Scientist: The target is a DUF559 domain-containing protein from the Parcubacteria group: MDSKFLYNHKSLRDRRRDLRNNQTSAEKLLWKYISHDKILGLRFLRQYSVGPYVLDFYCSKIRLGIEVDGEIHNKEERKVYDQDRDKYLRNLDVDTIRFWNDDVLNDIKSVLDKLQNKIKSLNEK

The starting design is an 89-residue minibinder: DEEEKEEYKLAKEAIEAFENDDDEKFKKLVKKFAKMGGFKDPSIFDKAIELFEKGEDDSEYVDLFESLFEYMEQLRIELEKEEKKKKKQ

Predicted complex (target, then binder):
């Protein structure tokens, strides 16, 4: 008898390991700031899967996903993909905030300020 | 199904314990949840949770914990959707 957890665990574990091995420098840097001291007392997990999408970081207490994106050649195609992802996540009451790789690498203070403001707005609900 | 209902309730309770920083309750509920799901040695989750809380990045134990957490959260989200459906009736 195969339980949903046993099947999902093996598949998700292999996928999670692959994603961790391919983390960008920006993702690693942001994780350094949010993992050790719990930003505003919140615990984040890495590489959280929601349907066909993977969030770079996720906090279950406020259902906030964080995505760190690289630039792509065709921003119109990325915009449509992001709109589809956002709609899917909103239907599950998962909110998201996105940062560019360059912003994380070159202006981490601004990224952290924006993240803190987002967290505070969700906590005031 | 009685067993499916209990699985959803355990997932919800475990996530809530985690969110409230109740480590002893969280560990207890995680092991109970894992045993229900067919995991033969649930005690491995004590180590997995310990390593996760220490911030260990490169551990199969942490991978296991994160995968279990993801599954439990998905069940809690499903339960809430069913509760919202009943509320709109």
């Amino acid at each position: 008898m195969d339980s949903k957890f046993l099947y999902n665990h093996k598949s998700l574990r292999d996928r999670r390991r692959d994603l961790r091995n391919n983390q960008t420098s920006a993702e690693k840097l942001l994780w350094k700031y949010i993992s050790h001291d719990k930003i505003l007392g919140l615990r984040f997990l890495r590489q959280y899967s929601v349907g066909p999408y993977v969030l770079d970081f996720y906090c279950s207490k406020i259902r906030l996903g964080i995505e760190v994106d690289g630039e792509i050649h065709n921003k119109e195609e990325r915009k449509v993909y992001d709109q589809d992802r956002d709609k899917y996540l909103r239907n599950l009451d998962v909110d998201t905030i996105r940062f560019w790789n360059d912003d994380v690498l070159n202006d981490i203070k601004s990224v952290l300020d924006k993240l803190q403001n987002k967290i505070k707005s969700l906590n005031e609900k | 199904d009685e067993e499916e209902k209990e699985e959803y309730k355990l997932a919800k309770e475990a996530i809530e314990a985690f969110e409230n920083d109740d480590d002893e309750k969280f560990k207890k509920l995680v092991k109970k949840f894992a045993k229900m799901g067919g995991f033969k040695d649930p005690s491995i989750f004590d180590k997995a949770i310990e390593l996760f809380e220490k911030g260990e990045d490169d551990s199969e134990y942490v991978d296991l914990f994160e995968s279990l957490f993801e599954y439990m959260e998905q069940l809690r989200i499903e339960l809430e959707k069913e509760e919202k459906k009943k509320k709109k009736q």

Where do they meet?

Colleague: The binder's fourth helix lies across target helices and strands, meeting Phe5, Leu45, Tyr48 and Tyr58. Target arginines, including Arg16, Arg43, Arg46 and Arg63, pair with acidic binder residues. Every structure and binding outcome here is predicted, not measured.

Scientist: In the first trial, does methionine in place of the binder's Leu68 give the target a stronger partner?

Colleague: No, an equivalent one is predicted. In helix 4, leucine rests against target Phe5, while methionine finds no lasting contact, so that packing seems dispensable. We keep the start as the working design.

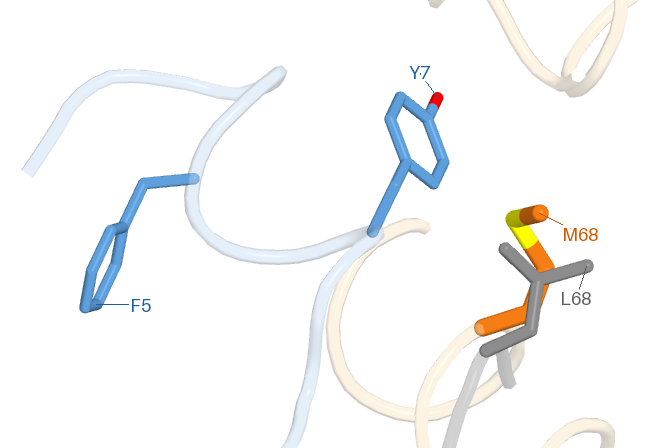
Methionine in place of Leu68 near target Phe5 and Tyr7, with the old side chain gray, the new orange and target residues blue. Only one of the repeated predictions is pictured each time, with dashes for its possible hydrogen bonds; the description keeps to bonds found in a majority of the models.

Scientist: How would you characterise threonine in place of Glu73?

Colleague: Impaired binding is predicted, with no reliable placement on the target. This helix 4 glutamate hydrogen-bonds to target Tyr58 and forms a salt bridge with Arg63. Threonine is probably too short for either, and lacks the charge.

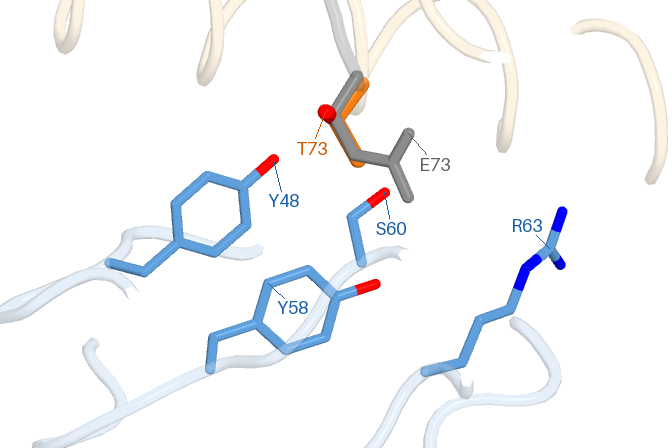
Threonine in place of Glu73, with target Tyr48, Tyr58, Ser60 and Arg63.

Scientist: How does aspartate in place of Glu19 affect the favourability of binding?

Colleague: It goes up in the prediction, making this the working design. The helix 1 residue keeps its hydrogen bonds to target Ser60 and the Lys61 backbone, and now also nestles against Ser60. A shorter acid may fit more snugly.

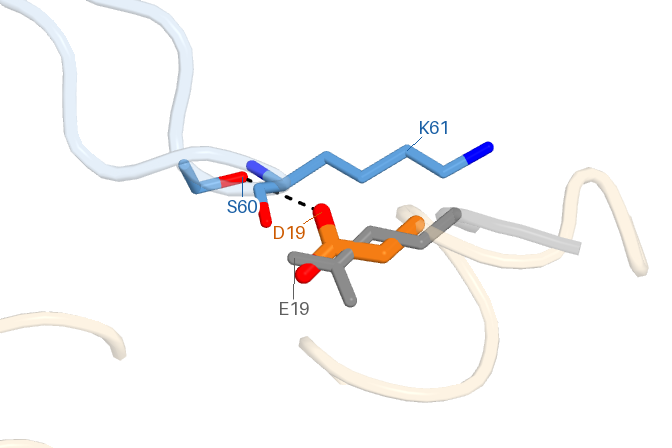
Aspartate in place of Glu19, with target Ser60 and Lys61.

Scientist: Could valine in place of Gly38 weaken the interaction?

Colleague: Yes, it likely weakens it greatly, leaving no dependable pose. This loop glycine has no stable target contact, so contacts don't explain it. Perhaps the loop needs a backbone shape that valine resists.

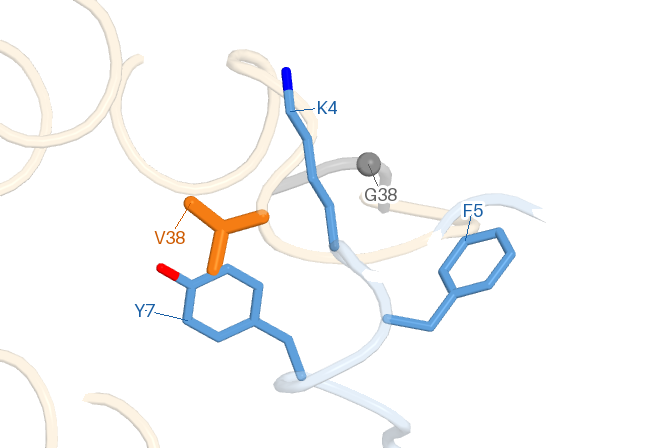
Valine in place of Gly38, laid onto the earlier pose, near target Lys4, Phe5 and Tyr7.

Scientist: Do arginine in place of Asp58 and threonine in place of Glu73 together enhance affinity?

Colleague: No, predicted affinity is greatly diminished and the pose uncertain. Binder Asp58, in a loop, has no persistent target contact, while Glu73 holds target Tyr58 and Arg63. Threonine already hurt alone; arginine might add repulsion from this positive surface, but its share is unclear.

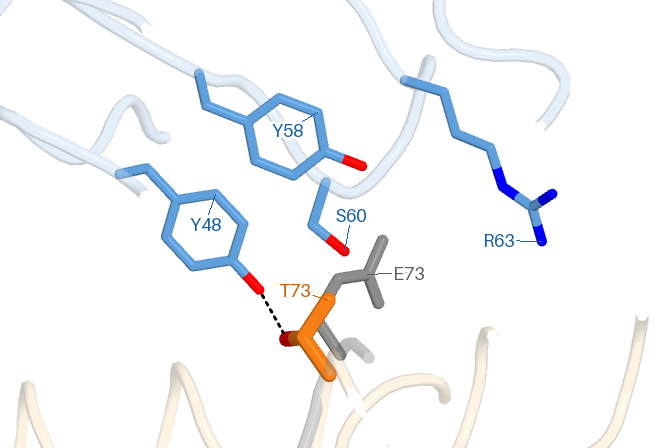
Threonine in place of Glu73, with target Tyr48, Tyr58, Ser60 and Arg63.

Scientist: Does histidine in place of Asp19 make a stronger partner?

Colleague: No, a far weaker one is predicted, without a trustworthy pose. A bulky, largely neutral ring probably cannot reproduce aspartate's close hydrogen bonding to target Ser60 and the Lys61 backbone.

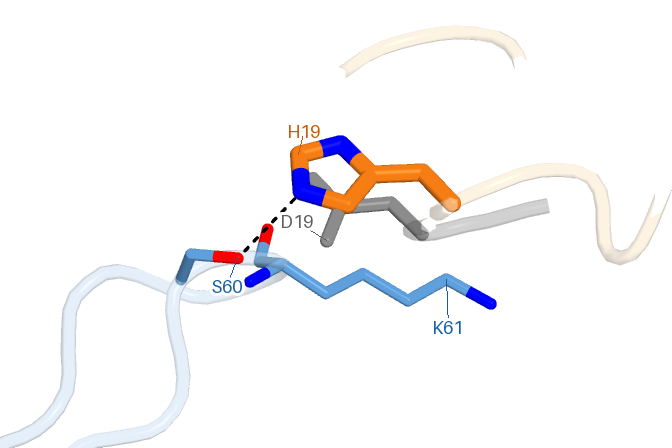
Histidine in place of Asp19, with target Ser60 and Lys61.

Scientist: What is the outcome of serine in place of Arg76?

Colleague: Severely impaired binding is predicted, and the pose becomes unreliable. Although this helix 4 arginine sits near the like charge of target Arg63, it hydrogen-bonds to the Ser60 backbone. Serine probably cannot reach that far.

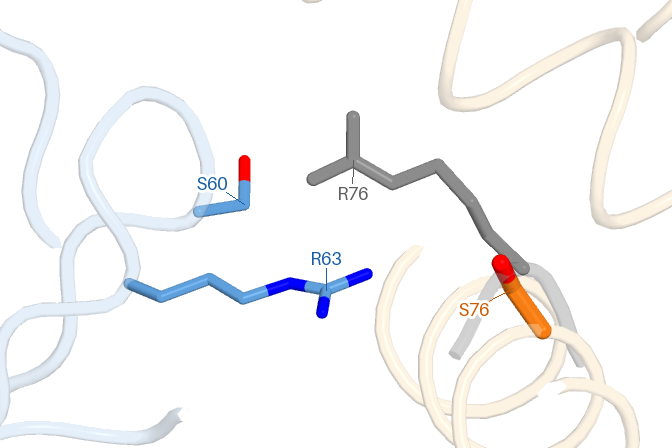
Serine in place of Arg76, with target Ser60 and Arg63.

Scientist: How does favourability respond to glutamines in place of Glu80 and Lys84?

Colleague: It is predicted to go down. These helix 4 residues form salt bridges with target Arg63 and Asp93, respectively. Gln80 retains a hydrogen bond to Arg63, while Gln84 only grazes Asp93. Losing charge pairing plausibly costs binding, though neither mutation is isolated.

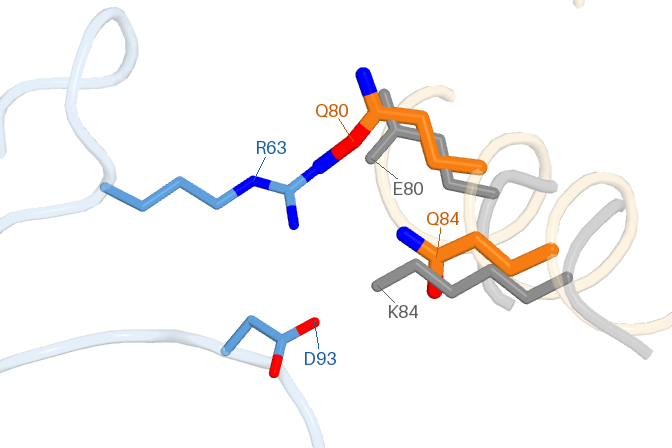
Glutamines in place of Glu80 and Lys84, with target Arg63 and Asp93.

Scientist: Could tyrosine in place of Arg76 weaken the interaction?

Colleague: Yes, it likely weakens it greatly. Tyrosine just brushes target Arg63 and loses the hydrogen bond to the Ser60 backbone. Taken with serine, this suggests arginine's long, flexible donor is worth the nearby like charge.

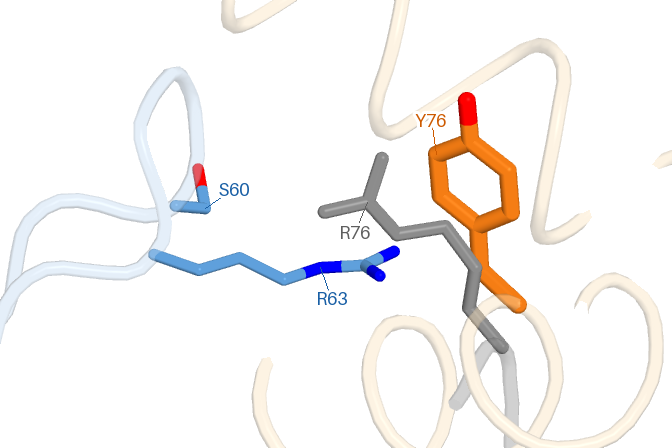
Tyrosine in place of Arg76, with target Ser60 and Arg63.

Scientist: Do tryptophan in place of Phe52 and aspartate in place of Gly55 enhance affinity?

Colleague: Yes, predicted affinity is enhanced, and both join the working design. Tryptophan, in helix 3, lies against target Leu45 as phenylalanine did. The loop glycine offered only a backbone hydrogen bond to target His36; aspartate hydrogen-bonds to both His36 and Trp31. The new contacts are suggestive, but neither mutation can take sole credit.

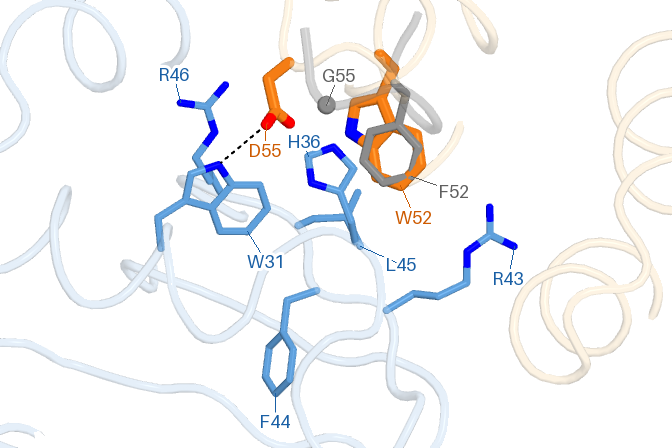
Tryptophan in place of Phe52 and aspartate in place of Gly55, with target Trp31, His36, Leu45 and Arg46.

Scientist: Does histidine in place of Phe69 make a stronger partner?

Colleague: Yes, a stronger one is predicted, so it carries forward. This helix 4 ring stops touching target Ser60 but stays against Leu45 and Tyr48, and the residue gains side-chain and backbone hydrogen bonds to Tyr48. A polar ring seems to suit that neighbour. Binder Asp55 also gains a salt bridge with target Arg46.

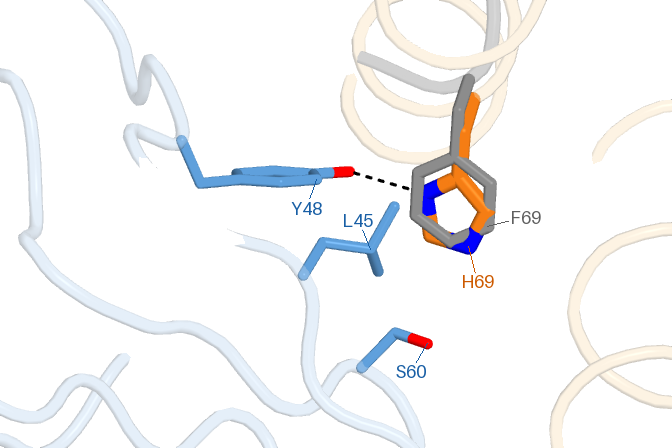
Histidine in place of Phe69, with target Leu45, Tyr48 and Ser60.

Scientist: How would you characterise glutamate in place of Asp19?

Colleague: Impaired binding is predicted. Both acids make the same contacts with target Ser60 and Lys61, so those don't explain the difference. The reversal does support the earlier preference for the shorter acid.

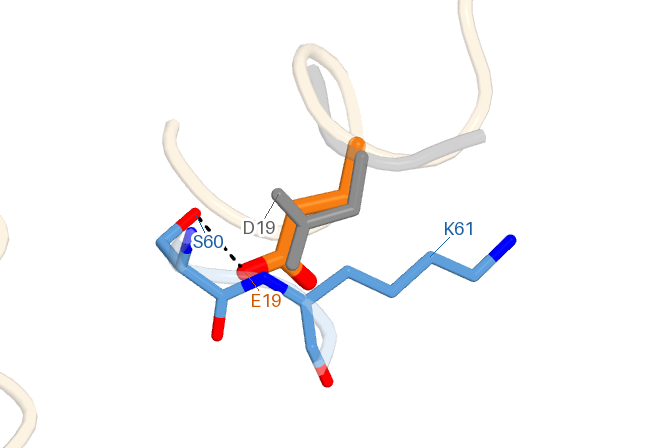
Glutamate in place of Asp19, with target Ser60 and Lys61.

Scientist: How does glycine in place of Asp21 affect favourability?

Colleague: It is essentially unaffected in the prediction, and aspartate stays. This loop residue forms a salt bridge with target Arg43 but sits near the negative Asp37. Glycine removes both attraction and repulsion, which may roughly cancel.

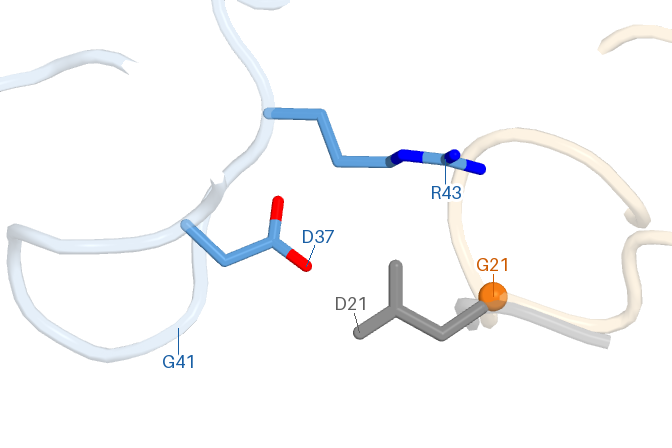
Glycine in place of Asp21, with target Asp37, Gly41 and Arg43.

Scientist: Could valine in place of Asp55 weaken the interaction?

Colleague: Yes, a large loss is expected. Valine forfeits the hydrogen bond to target Trp31 and the salt bridge with Arg46, and scarcely meets His36. This patch appears to want a polar, negative partner.

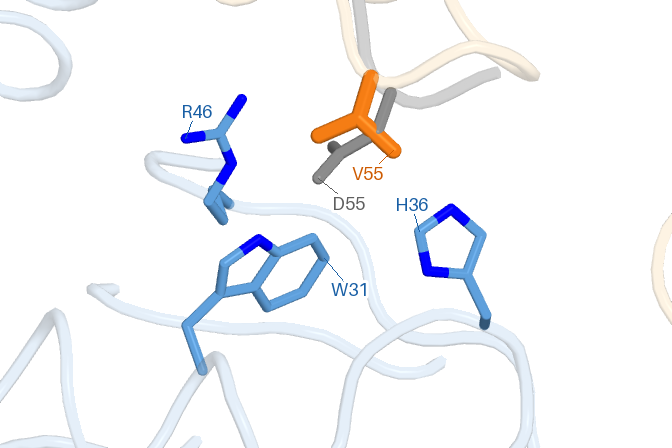
Valine in place of Asp55, with target Trp31, His36 and Arg46.

Scientist: Does glutamate in place of Ser43 enhance affinity?

Colleague: No, predicted affinity is comparable, and serine stays. At this helix 3 position neither residue engages the target consistently, so the added charge apparently finds no partner.

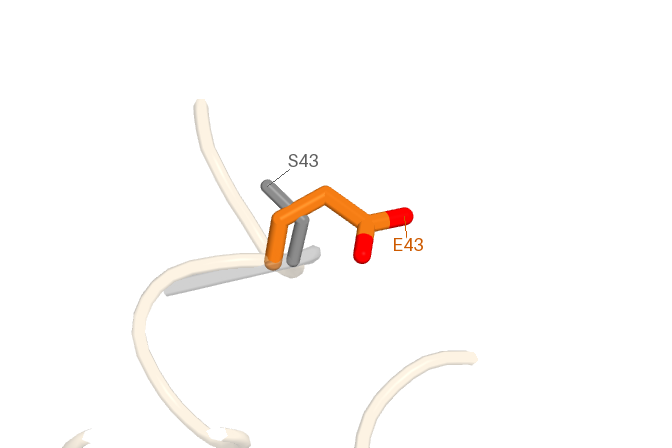
Glutamate in place of Ser43, with no target residue close enough to draw.

Scientist: Do glycine in place of Glu70 and threonine in place of Gln74 make a stronger partner?

Colleague: No, a far weaker one is predicted. Glycine gives up glutamate's salt bridge with target Arg16 and hydrogen bond to the Ser49 backbone, and may loosen helix 4. Threonine meets target Lys4 and Tyr7, where glutamine had no regular contact. Other helix 4 residues also reach Tyr7 and Asn8, suggesting a shifted pose, but the two effects cannot be separated.

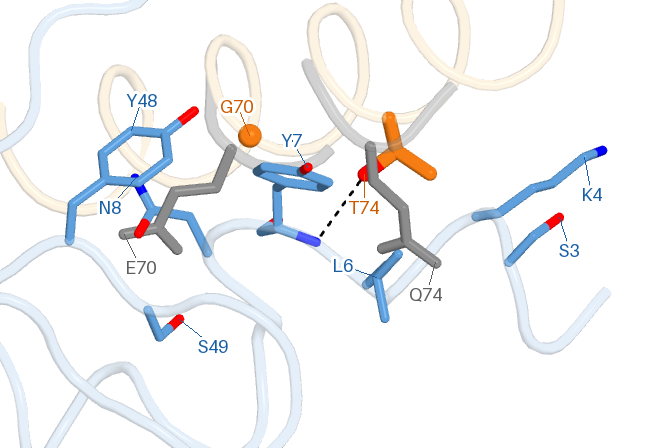
Glycine in place of Glu70 and threonine in place of Gln74, with target Lys4, Tyr7, Asn8, Tyr48 and Ser49.

Scientist: Which design comes out best overall?

Colleague: The one carrying Asp19, Trp52, Asp55 and His69, predicted to bind far better than the start, with a confidently modelled interface: DEEEKEEYKLAKEAIEAFDNDDDEKFKKLVKKFAKMGGFKDPSIFDKAIELWEKDEDDSEYVDLFESLHEYMEQLRIELEKEEKKKKKQ

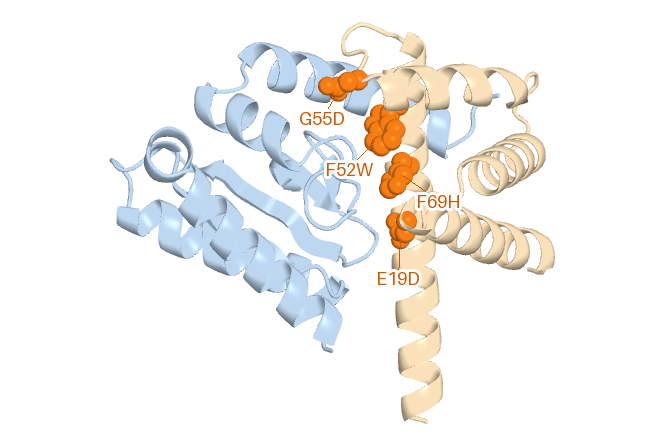
The final complex, target pale blue and binder pale orange, with side chains that differ from the start as orange spheres.

Scientist: So what does this target want from a binder?

Colleague: The predictions favor well-placed acids: a short one at binder position 19 for target Ser60 and Lys61, aspartate at 55 for Trp31, His36 and Arg46, and glutamate at 73 for Tyr58. They favor histidine at 69 against target Tyr48, and arginine at 76 reaching the Ser60 backbone. An aromatic at 52 covers target Leu45, and retaining Glu70, Glu80 and Lys84 looks prudent, though all four changed only in paired mutations.

Binder positions 21, 43 and 68 tolerate the changes tried. The predictions argue against valine at 38 or 55, histidine at 19, threonine at 73, and serine or tyrosine at 76.